Side-chain changes in a minibinder against a Bacteroidales barstar domain-containing protein

The target was a barstar (barnase inhibitor) domain-containing protein from Bacteroidales, or possibly one domain of it.

Target sequence: MKKIIEIEGLEVQTIADCYRIFRDILKFPDYFSNNLNSFEECISDLSWFTEMPDFELVIYHSNCFMQKEPLERKEVLDILQKVDLNYYDRNAKQKFVVILK

Starting binder sequence: MSESERRFEAQRKNREIMREVIREKREEMRRLLEEARAAGASPEEQRRLEEFLHKQLIATWNRLDAEFLARYDAENQ

Computed backbone of the complex, before any changes:
């Protein structure tokens, strides 16, 4: 099964916006602490979705996504594009795919 | 490239190195959770342990990142 997550890039201008929006959409647990380390930990886990779906993240107007903070944008996009949900044993059973539009 | 950009890039490269250390710690967390389940931990006990282990992992990552930046800043004064 697939879970599709749609992000409007025009609504995400800073890393603070990014943290808030991803936390809410992906239901990050209480240990998420609004920094890159906890963001990477949470986005690479997602085990609280017990149906174990494949994830597809679509960012619309992606050139506008985090445009106010270009270094942070690069780091966030690097993190998102390297997500590996089956990281303990290297066998990819769940996919996390990023589509920039 | 400015000093601010060099600092950010150095931090990014250090995070890349730390990802392998963090991956190994996540594997240890998985084993600890499996041991607790095998020992008869209730679902609530398993959830509390998982939350505790994730908090410790994130604290470790944050400490390593802060230590790197402190060393970087001392070397570039």
């Amino acid at each position: 099964m697939k879970k599709i997550i749609e992000i409007e890039g025009l609504e995400v201008q800073t890393i603070a916006d990014c943290y808030r929006i991803f936390r809410d959409i992906l239901k990050f647990p209480d240990y998420f602490s609004n920094n890159l380390n906890s963001f990477e930990e949470c986005i690479s886990d997602l085990s609280w979705f017990t149906e174990m779906p494949d994830f597809e993240l679509v960012i619309y107007h992606s050139n506008c996504f985090m445009q106010k903070e270009p270094l942070e944008r690069k780091e966030v996009l690097d993190i998102l594009q390297k997500v590996d949900l089956n990281y303990y044993d290297r066998n990819a059973k769940q996919k996390f795919v990023v589509i920039l539009k | 490239m400015s000093e601010s950009e060099r600092r950010f890039e150095a931090q990014r490269k250090n995070r890349e190195i730390m990802r392998e250390v963090i991956r190994e710690k996540r594997e240890e967390m998985r084993r600890l959770l499996e041991e607790a389940r095998a020992a008869g931990a209730s679902p609530e006990e398993q959830r509390r342990l998982e939350e505790f282990l994730h908090k410790q992992l994130i604290a470790t990552w944050n400490r390593l990142d802060a230590e790197f930046l402190a060393r970087y800043d001392a070397e570039n004064q």

All structures and binding effects described here were predicted by computation, and none was measured.

(1) The first variant introduced Ile58Arg into the starting design, which served as the initial reference. Ile58, in binder helix 2, lay against target Tyr31, Ser38 and Glu41. The change was predicted to weaken the complex greatly and was not kept. No reliable binding position emerged, suggesting that this site suited a compact hydrophobic side chain better than a long charged one, despite the nearby glutamate.

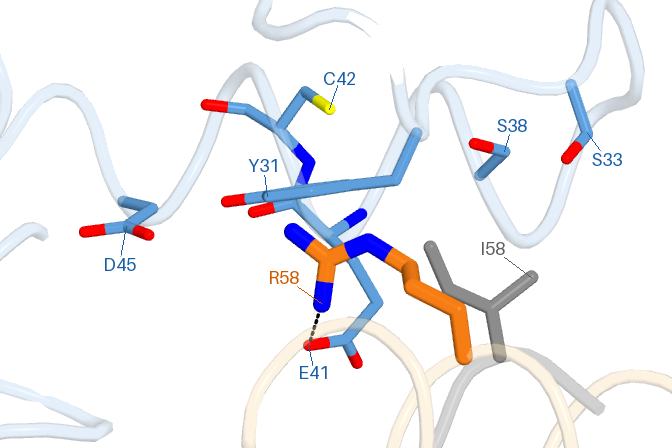
Binder change Ile58Arg, with the old side chain in gray, the new one in orange, and target residues including Tyr31, Ser38 and Glu41 in blue. Only one of the repeated predictions is pictured each time, with dashes for its possible hydrogen bonds; only those that persist from model to model count as bonds in the text.

(2) Binder helix 1 was altered by Glu16Pro+Glu27Pro. Glu16 had only grazed target Lys82, and Glu27 had no persistent contact. The modelled grip loosened sharply, and the reference stood. Neither proline engaged the target steadily, although binder Arg15 gained a hydrogen bond to the backbone of target Leu36 and binder Arg30 a salt bridge to target Asp89. Proline lacks the amide hydrogen that a helix needs, so either change may have destabilized the scaffold.

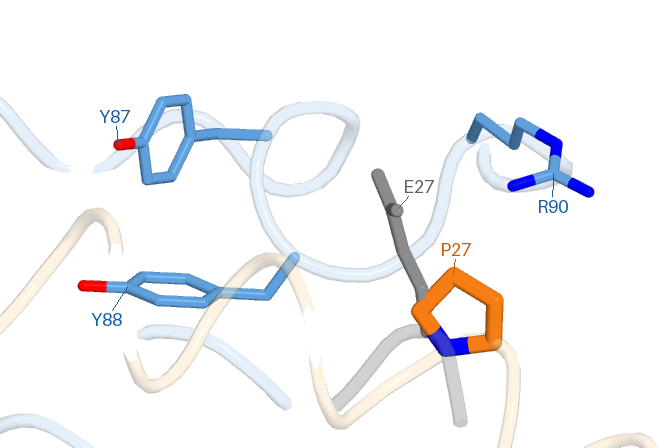
Binder change Glu27Pro, shown with target Tyr87, Tyr88 and Arg90.

(3) Arg19Gln+Glu27Trp was evaluated next. Binder Arg19 formed a salt bridge with target Glu40, whereas Glu27 had no steady partner. The result was a far looser predicted binder than the reference and was discarded. It could not be placed on the target with confidence. Loss of the salt bridge was a plausible cause, but the tryptophan's effect could not be separated.

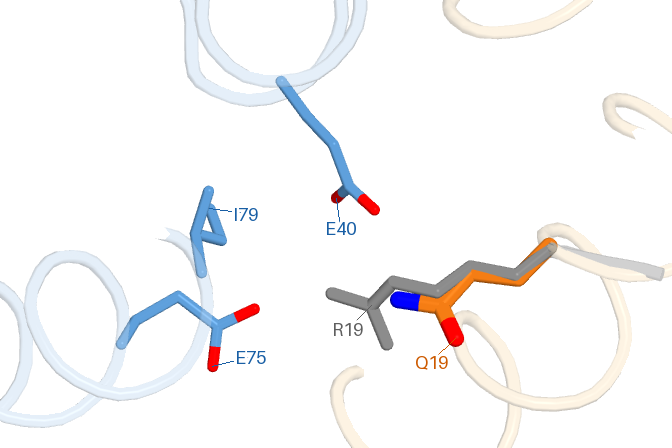
Binder change Arg19Gln, overlaid on the reference pose, with target Glu40, Glu75 and Ile79.

(4) Glu5Arg+Arg15Glu reversed two charges in binder helix 1. Glu5 rested on target Leu71, while Arg15 touched target Leu36, hydrogen-bonded to Asn37 and formed salt bridges with Glu40 and Glu75. Computed binding was greatly diminished, and the pair was dropped. No dependable complex was obtained. A carboxylate at position 15 would probably be repelled by the target glutamates, although the change at position 5 may also have contributed.

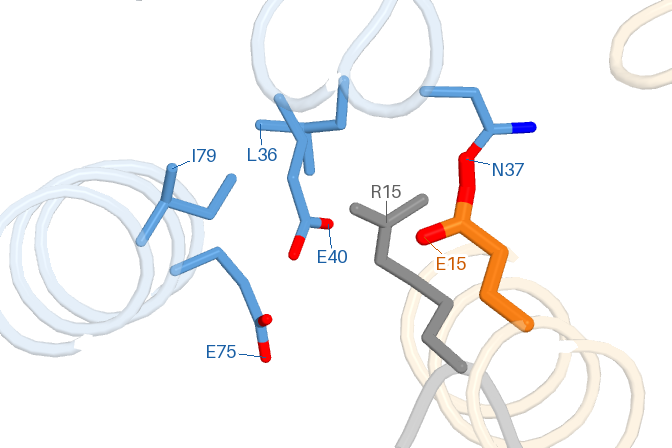
Binder change Arg15Glu, shown with target Leu36, Asn37, Glu40 and Glu75.

(5) Arg19Tyr put an aromatic ring in place of the binder arginine paired with target Glu40. The variant was predicted to bind far less strongly and was not retained. Its position on the target was uncertain. Tyrosine offers bulk and a hydroxyl group, but these apparently could not replace the positive charge.

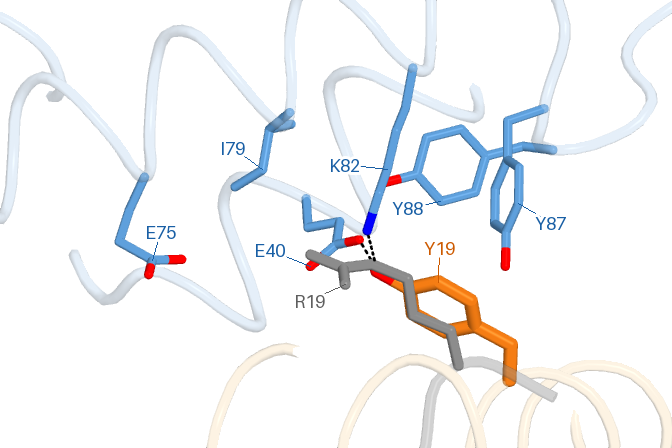
Binder change Arg19Tyr, shown with target Glu40, Lys82, Tyr87 and Tyr88.

(6) Arg19Ala cut the same partner of target Glu40 back to a methyl group. This was expected to weaken the complex severely, so the reference remained. Again no reliable pose was found. Since small and large neutral residues fared alike, the missing arginine was a likelier explanation than crowding.

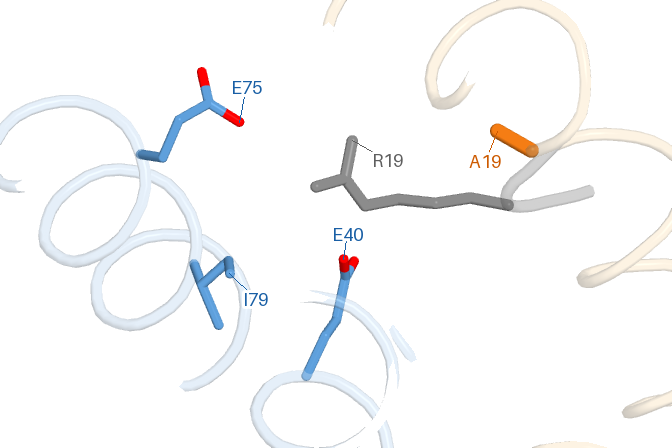
Binder change Arg19Ala, shown with target Glu40, Glu75 and Ile79.

(7) The binder was altered by Arg15Ile, at the residue that contacted target Leu36, Asn37, Glu40 and Glu75. Its predicted grip became much looser, and the change was set aside. The complex could not be modelled confidently, probably because a short, branched hydrocarbon supplies neither the hydrogen bonding nor the charge of arginine.

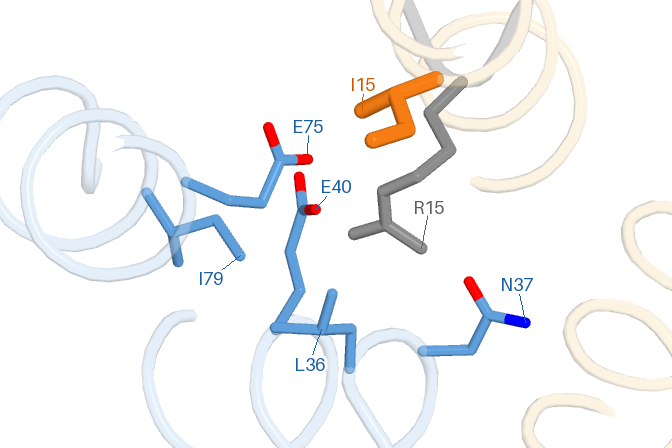
Binder change Arg15Ile, overlaid on the reference pose, with target Leu36, Asn37, Glu40 and Glu75.

(8) Arg15Met placed a flexible, unbranched side chain where the binder arginine had bridged target Glu40 and Glu75. The resulting binder was computed to hold far more loosely than the reference and was not kept. It had no well-defined placement, which suggested that length and flexibility without charge were insufficient at this acidic patch.

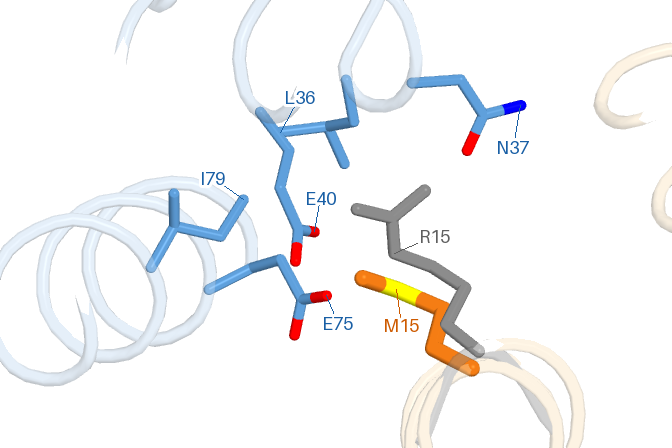
Binder change Arg15Met, overlaid on the reference pose, with target Leu36, Glu40, Glu75 and Ile79.

(9) Leu57Arg replaced a leucine in binder helix 2 that lay against target Glu41. Predicted binding was enhanced, and this variant became the reference. Arg57 kept the packing and added a salt bridge to Glu41, which probably explained the gain: arginine combines an aliphatic stem with a charged tip. Elsewhere, binder Arg12 paired with target Glu75, and binder His54 gained a hydrogen bond to target Tyr31 and contact with Cys42.

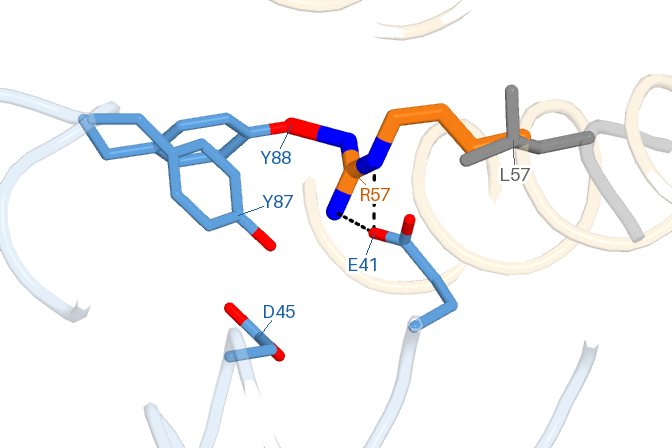
Binder change Leu57Arg, shown with target Glu41, Asp45, Tyr87 and Tyr88.

(10) Glu50Ser removed a binder carboxylate that had no lasting target contact in the new reference. The variant was predicted to bind about as strongly and was not adopted. Ser50 only brushed target Ser47, consistent with a position at the edge of the interface.

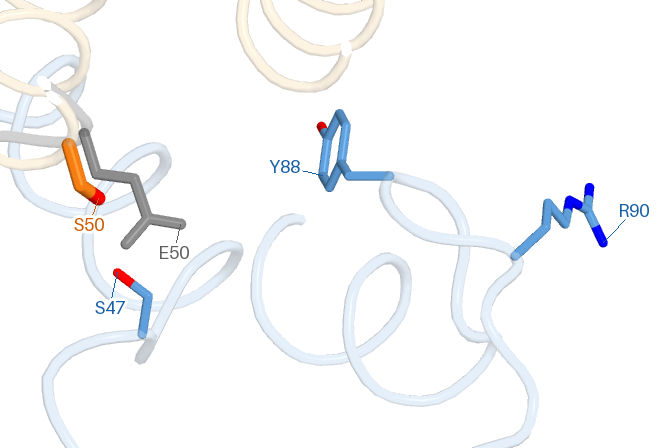
Binder change Glu50Ser, shown with target Ser47, Tyr88 and Arg90.

(11) Arg26Phe+Ile58Arg altered both binder helices. Arg26 had no steady contact in this reference, while Ile58 still rested on target Tyr31, Ser38 and Glu41. The pair was expected to weaken the complex greatly and was discarded. No trustworthy pose resulted. Ile58Arg alone had behaved similarly and could account for the loss, leaving the effect of Phe26 unknown.

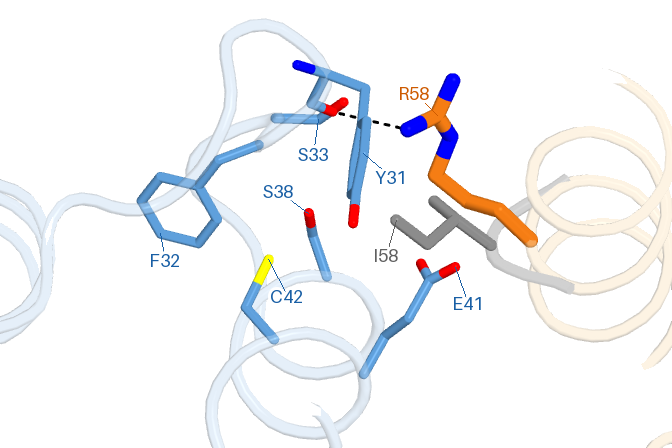
Binder change Ile58Arg, shown with target Tyr31, Phe32, Ser38 and Glu41.

(12) The binder was altered by His54Gln. The histidine hydrogen-bonded to target Tyr31 and packed against it and against Glu41, Cys42, Asp45 and Trp48. The modelled grip tightened, and the variant, which also carried Leu57Arg, became the reference. Gln54 gave up Cys42 and Trp48 but hydrogen-bonded to Tyr31, Glu41 and Asp45, so its flexible amide probably matched these polar groups better than the ring had. Binder Arg15, Arg30 and Arg47 gained contacts with target Ile79, Asp89 and Ser47, respectively, while binder Arg12 lost its salt bridge to target Glu75.

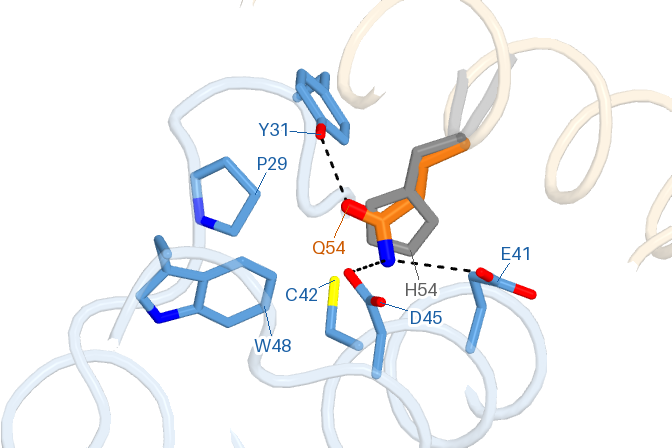
Binder change His54Gln, shown with target Tyr31, Glu41, Cys42, Asp45 and Trp48.

(13) Arg19Glu was then evaluated. Binder Arg19 paired with target Glu40 but also lay near the positive charge of target Lys82. The result was a far looser predicted binder than the reference and was dropped. Glu19 formed a salt bridge with Lys82, while binder Glu16 lost its own, and the new carboxylate sat close to Glu40. Complementing Glu40 appeared to matter more than relieving repulsion from the lysine.

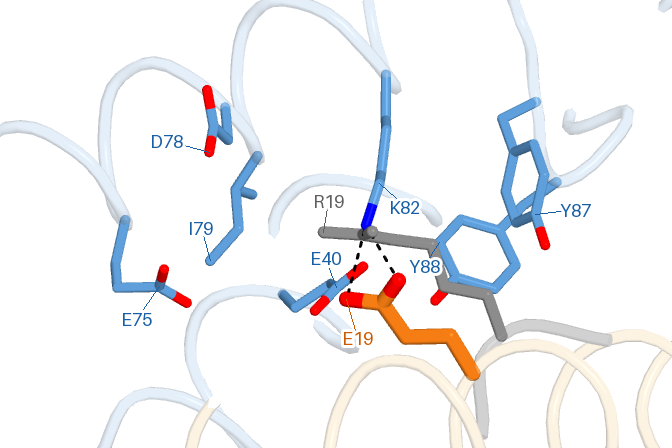
Binder change Arg19Glu, shown with target Glu40, Glu75, Asp78 and Lys82.

(14) Asn62Asp added a negative charge to a binder residue that hydrogen-bonded to target Asn37. Computed binding was essentially preserved, and the reference stayed. Asp62 kept that bond, and binder Arg12 came to rest on target Lys74. An acceptor oxygen, present in both asparagine and aspartate, may have been sufficient here.

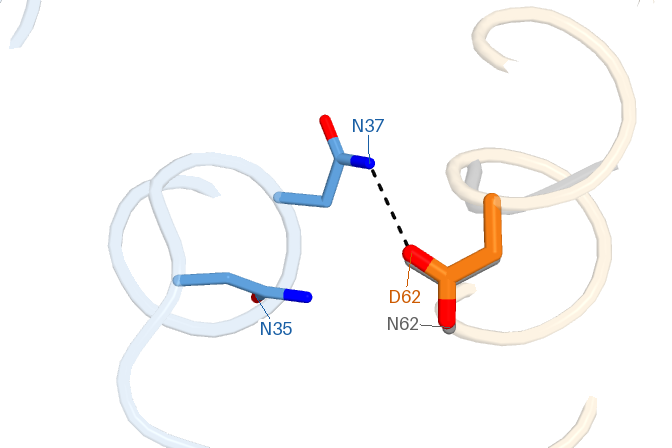
Binder change Asn62Asp, shown with target Asn35 and Asn37.

(15) Glu50Asp shortened a binder side chain that, in the current reference, formed a salt bridge with target Arg90. The variant was expected to bind about as strongly and was not carried forward. Asp50 exchanged the bridge for a hydrogen bond to target Ser47 and approached the like-charged Asp45. Binder Arg12 regained its bridge to target Glu75, while binder Arg47 lost its bond to target Ser47 and its packing against Trp48. These gains and losses may have cancelled.

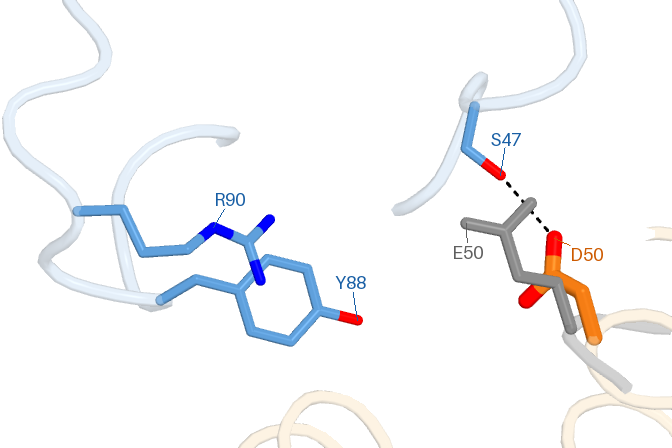
Binder change Glu50Asp, shown with target Ser47, Tyr88 and Arg90.

(16) Arg15Phe replaced the binder residue that touched target Leu36 and Ile79 and made polar contacts with Asn37, Glu40 and Glu75. It was predicted to weaken the complex greatly and was rejected. Phe15 lay against Leu36 and Asn37 without the hydrogen bond or salt bridges. New contacts elsewhere, including binder Phe8 on target Leu36, did not compensate. As with isoleucine and methionine, nonpolar surface seemed a poor substitute for the guanidinium group.

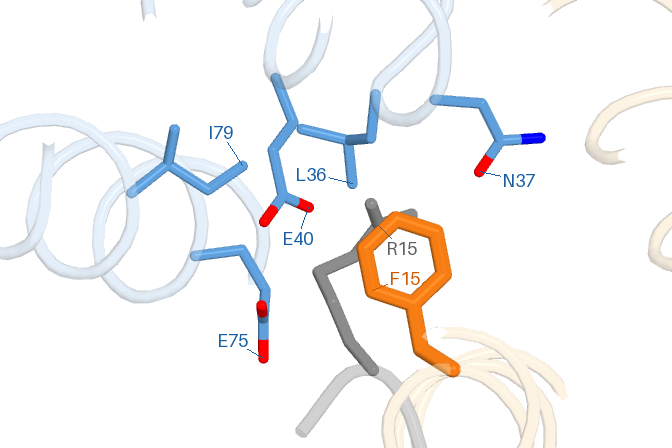
Binder change Arg15Phe, shown with target Leu36, Asn37, Glu40 and Glu75.

(17) The binder was altered by Leu33Gln+Arg47Phe. Leu33 had no regular target contact, while Arg47 hydrogen-bonded to target Ser47 and leaned on Trp48. The predicted grip stayed about as it was, and neither change was kept. Gln33 found no steady partner, and Phe47 only skimmed Trp48. Among other shifts, binder Glu50 settled against target Ser47 and binder Arg19 against target Lys82. The contacts of Arg47 thus appeared dispensable or readily offset.

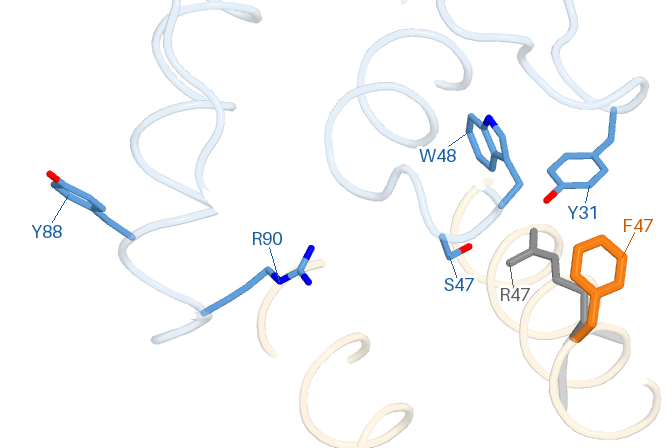
Binder change Arg47Phe, shown with target Tyr31, Ser47 and Trp48.

(18) Glu5Phe+Glu50Val made two acidic binder positions hydrophobic. Glu5 had marginal contact with target Leu71, and Glu50 paired with target Arg90. The result was a looser predicted binder than the reference and was not retained. Phe5 packed against Leu71, but Val50 scarcely reached target Ser47 and lacked the salt bridge. Binder Arg19 gained a bridge to target Glu75, while the contacts that binder Arg15, Arg30 and Arg47 had acquired in variant 12 disappeared. Since Glu50Asp had lost the Arg90 bridge without evident cost, the contacts did not identify a cause.

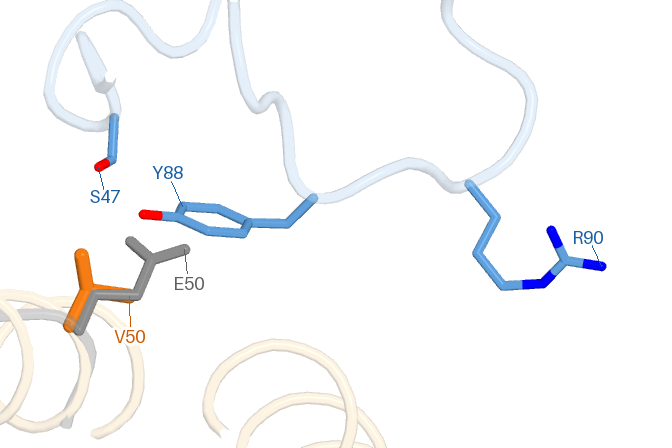
Binder change Glu50Val, shown with target Ser47, Tyr88 and Arg90.

(19) Glu5Asp+Arg23Ile shortened two side chains in binder helix 1. Glu5 lightly touched target Leu71, and Arg23 lay on target Tyr87. Predicted binding was enhanced, and the variant became the reference. Asp5 packed against Leu71, and Ile23 against both Tyr87 and Tyr88. Binder Arg12 recovered its salt bridge to target Glu75, and binder Arg15 hydrogen-bonded to the backbone of target Leu36 while leaving Ile79. A hydrophobic side chain plausibly suited the tyrosine rings, but neither change was tested alone.

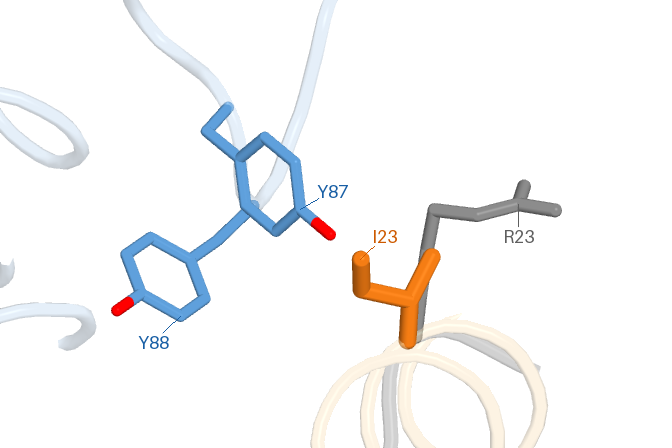
Binder change Arg23Ile, shown with target Tyr87 and Tyr88.

Variant 19 was the best design overall and carried Glu5Asp+Arg23Ile+His54Gln+Leu57Arg. It was predicted to bind far better than the starting design, and its interface was modelled with confidence.

Final binder sequence: MSESDRRFEAQRKNREIMREVIIEKREEMRRLLEEARAAGASPEEQRRLEEFLQKQRIATWNRLDAEFLARYDAENQ

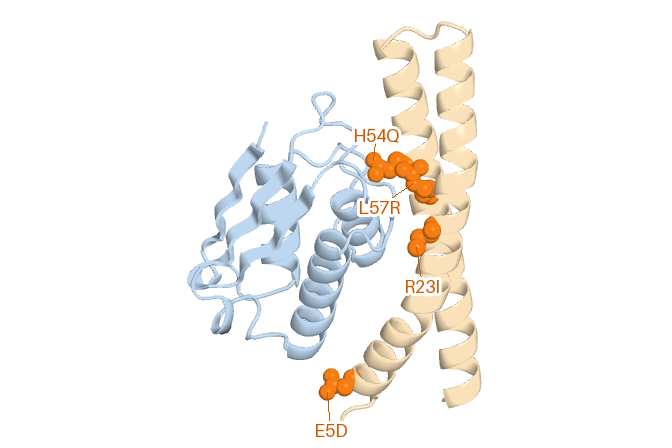
The whole final complex, with the target in pale blue, the binder in pale orange and the side chains that differ from the start as orange spheres.

The predictions favored a binder that met the target's acidic surface with arginines and hydrogen-bond donors. In binder helix 1, the clearest requirements were Arg15 and Arg19, which both bridged to target Glu40 and Glu75 in the final model. In helix 2, predicted binding improved with arginine at 57, facing target Glu41 and Asp45, and glutamine at 54, bonding to target Tyr31 and Glu41. Nonpolar packing surrounded these polar contacts, notably binder Ile58 against target Tyr31 and Ser38. Binder Ile23, on target Tyr87 and Tyr88, was favored in combination with Asp5. Binder Phe8 and Trp61 also lay against the target but were never varied.

Binder positions 33, 47, 50 and 62 accepted some changes with little predicted effect, although Glu5Phe+Glu50Val was unfavorable. The predictions argued against neutral or acidic residues at 15 and 19, against arginine at 58 despite its benefit at 57, and against prolines within helix 1.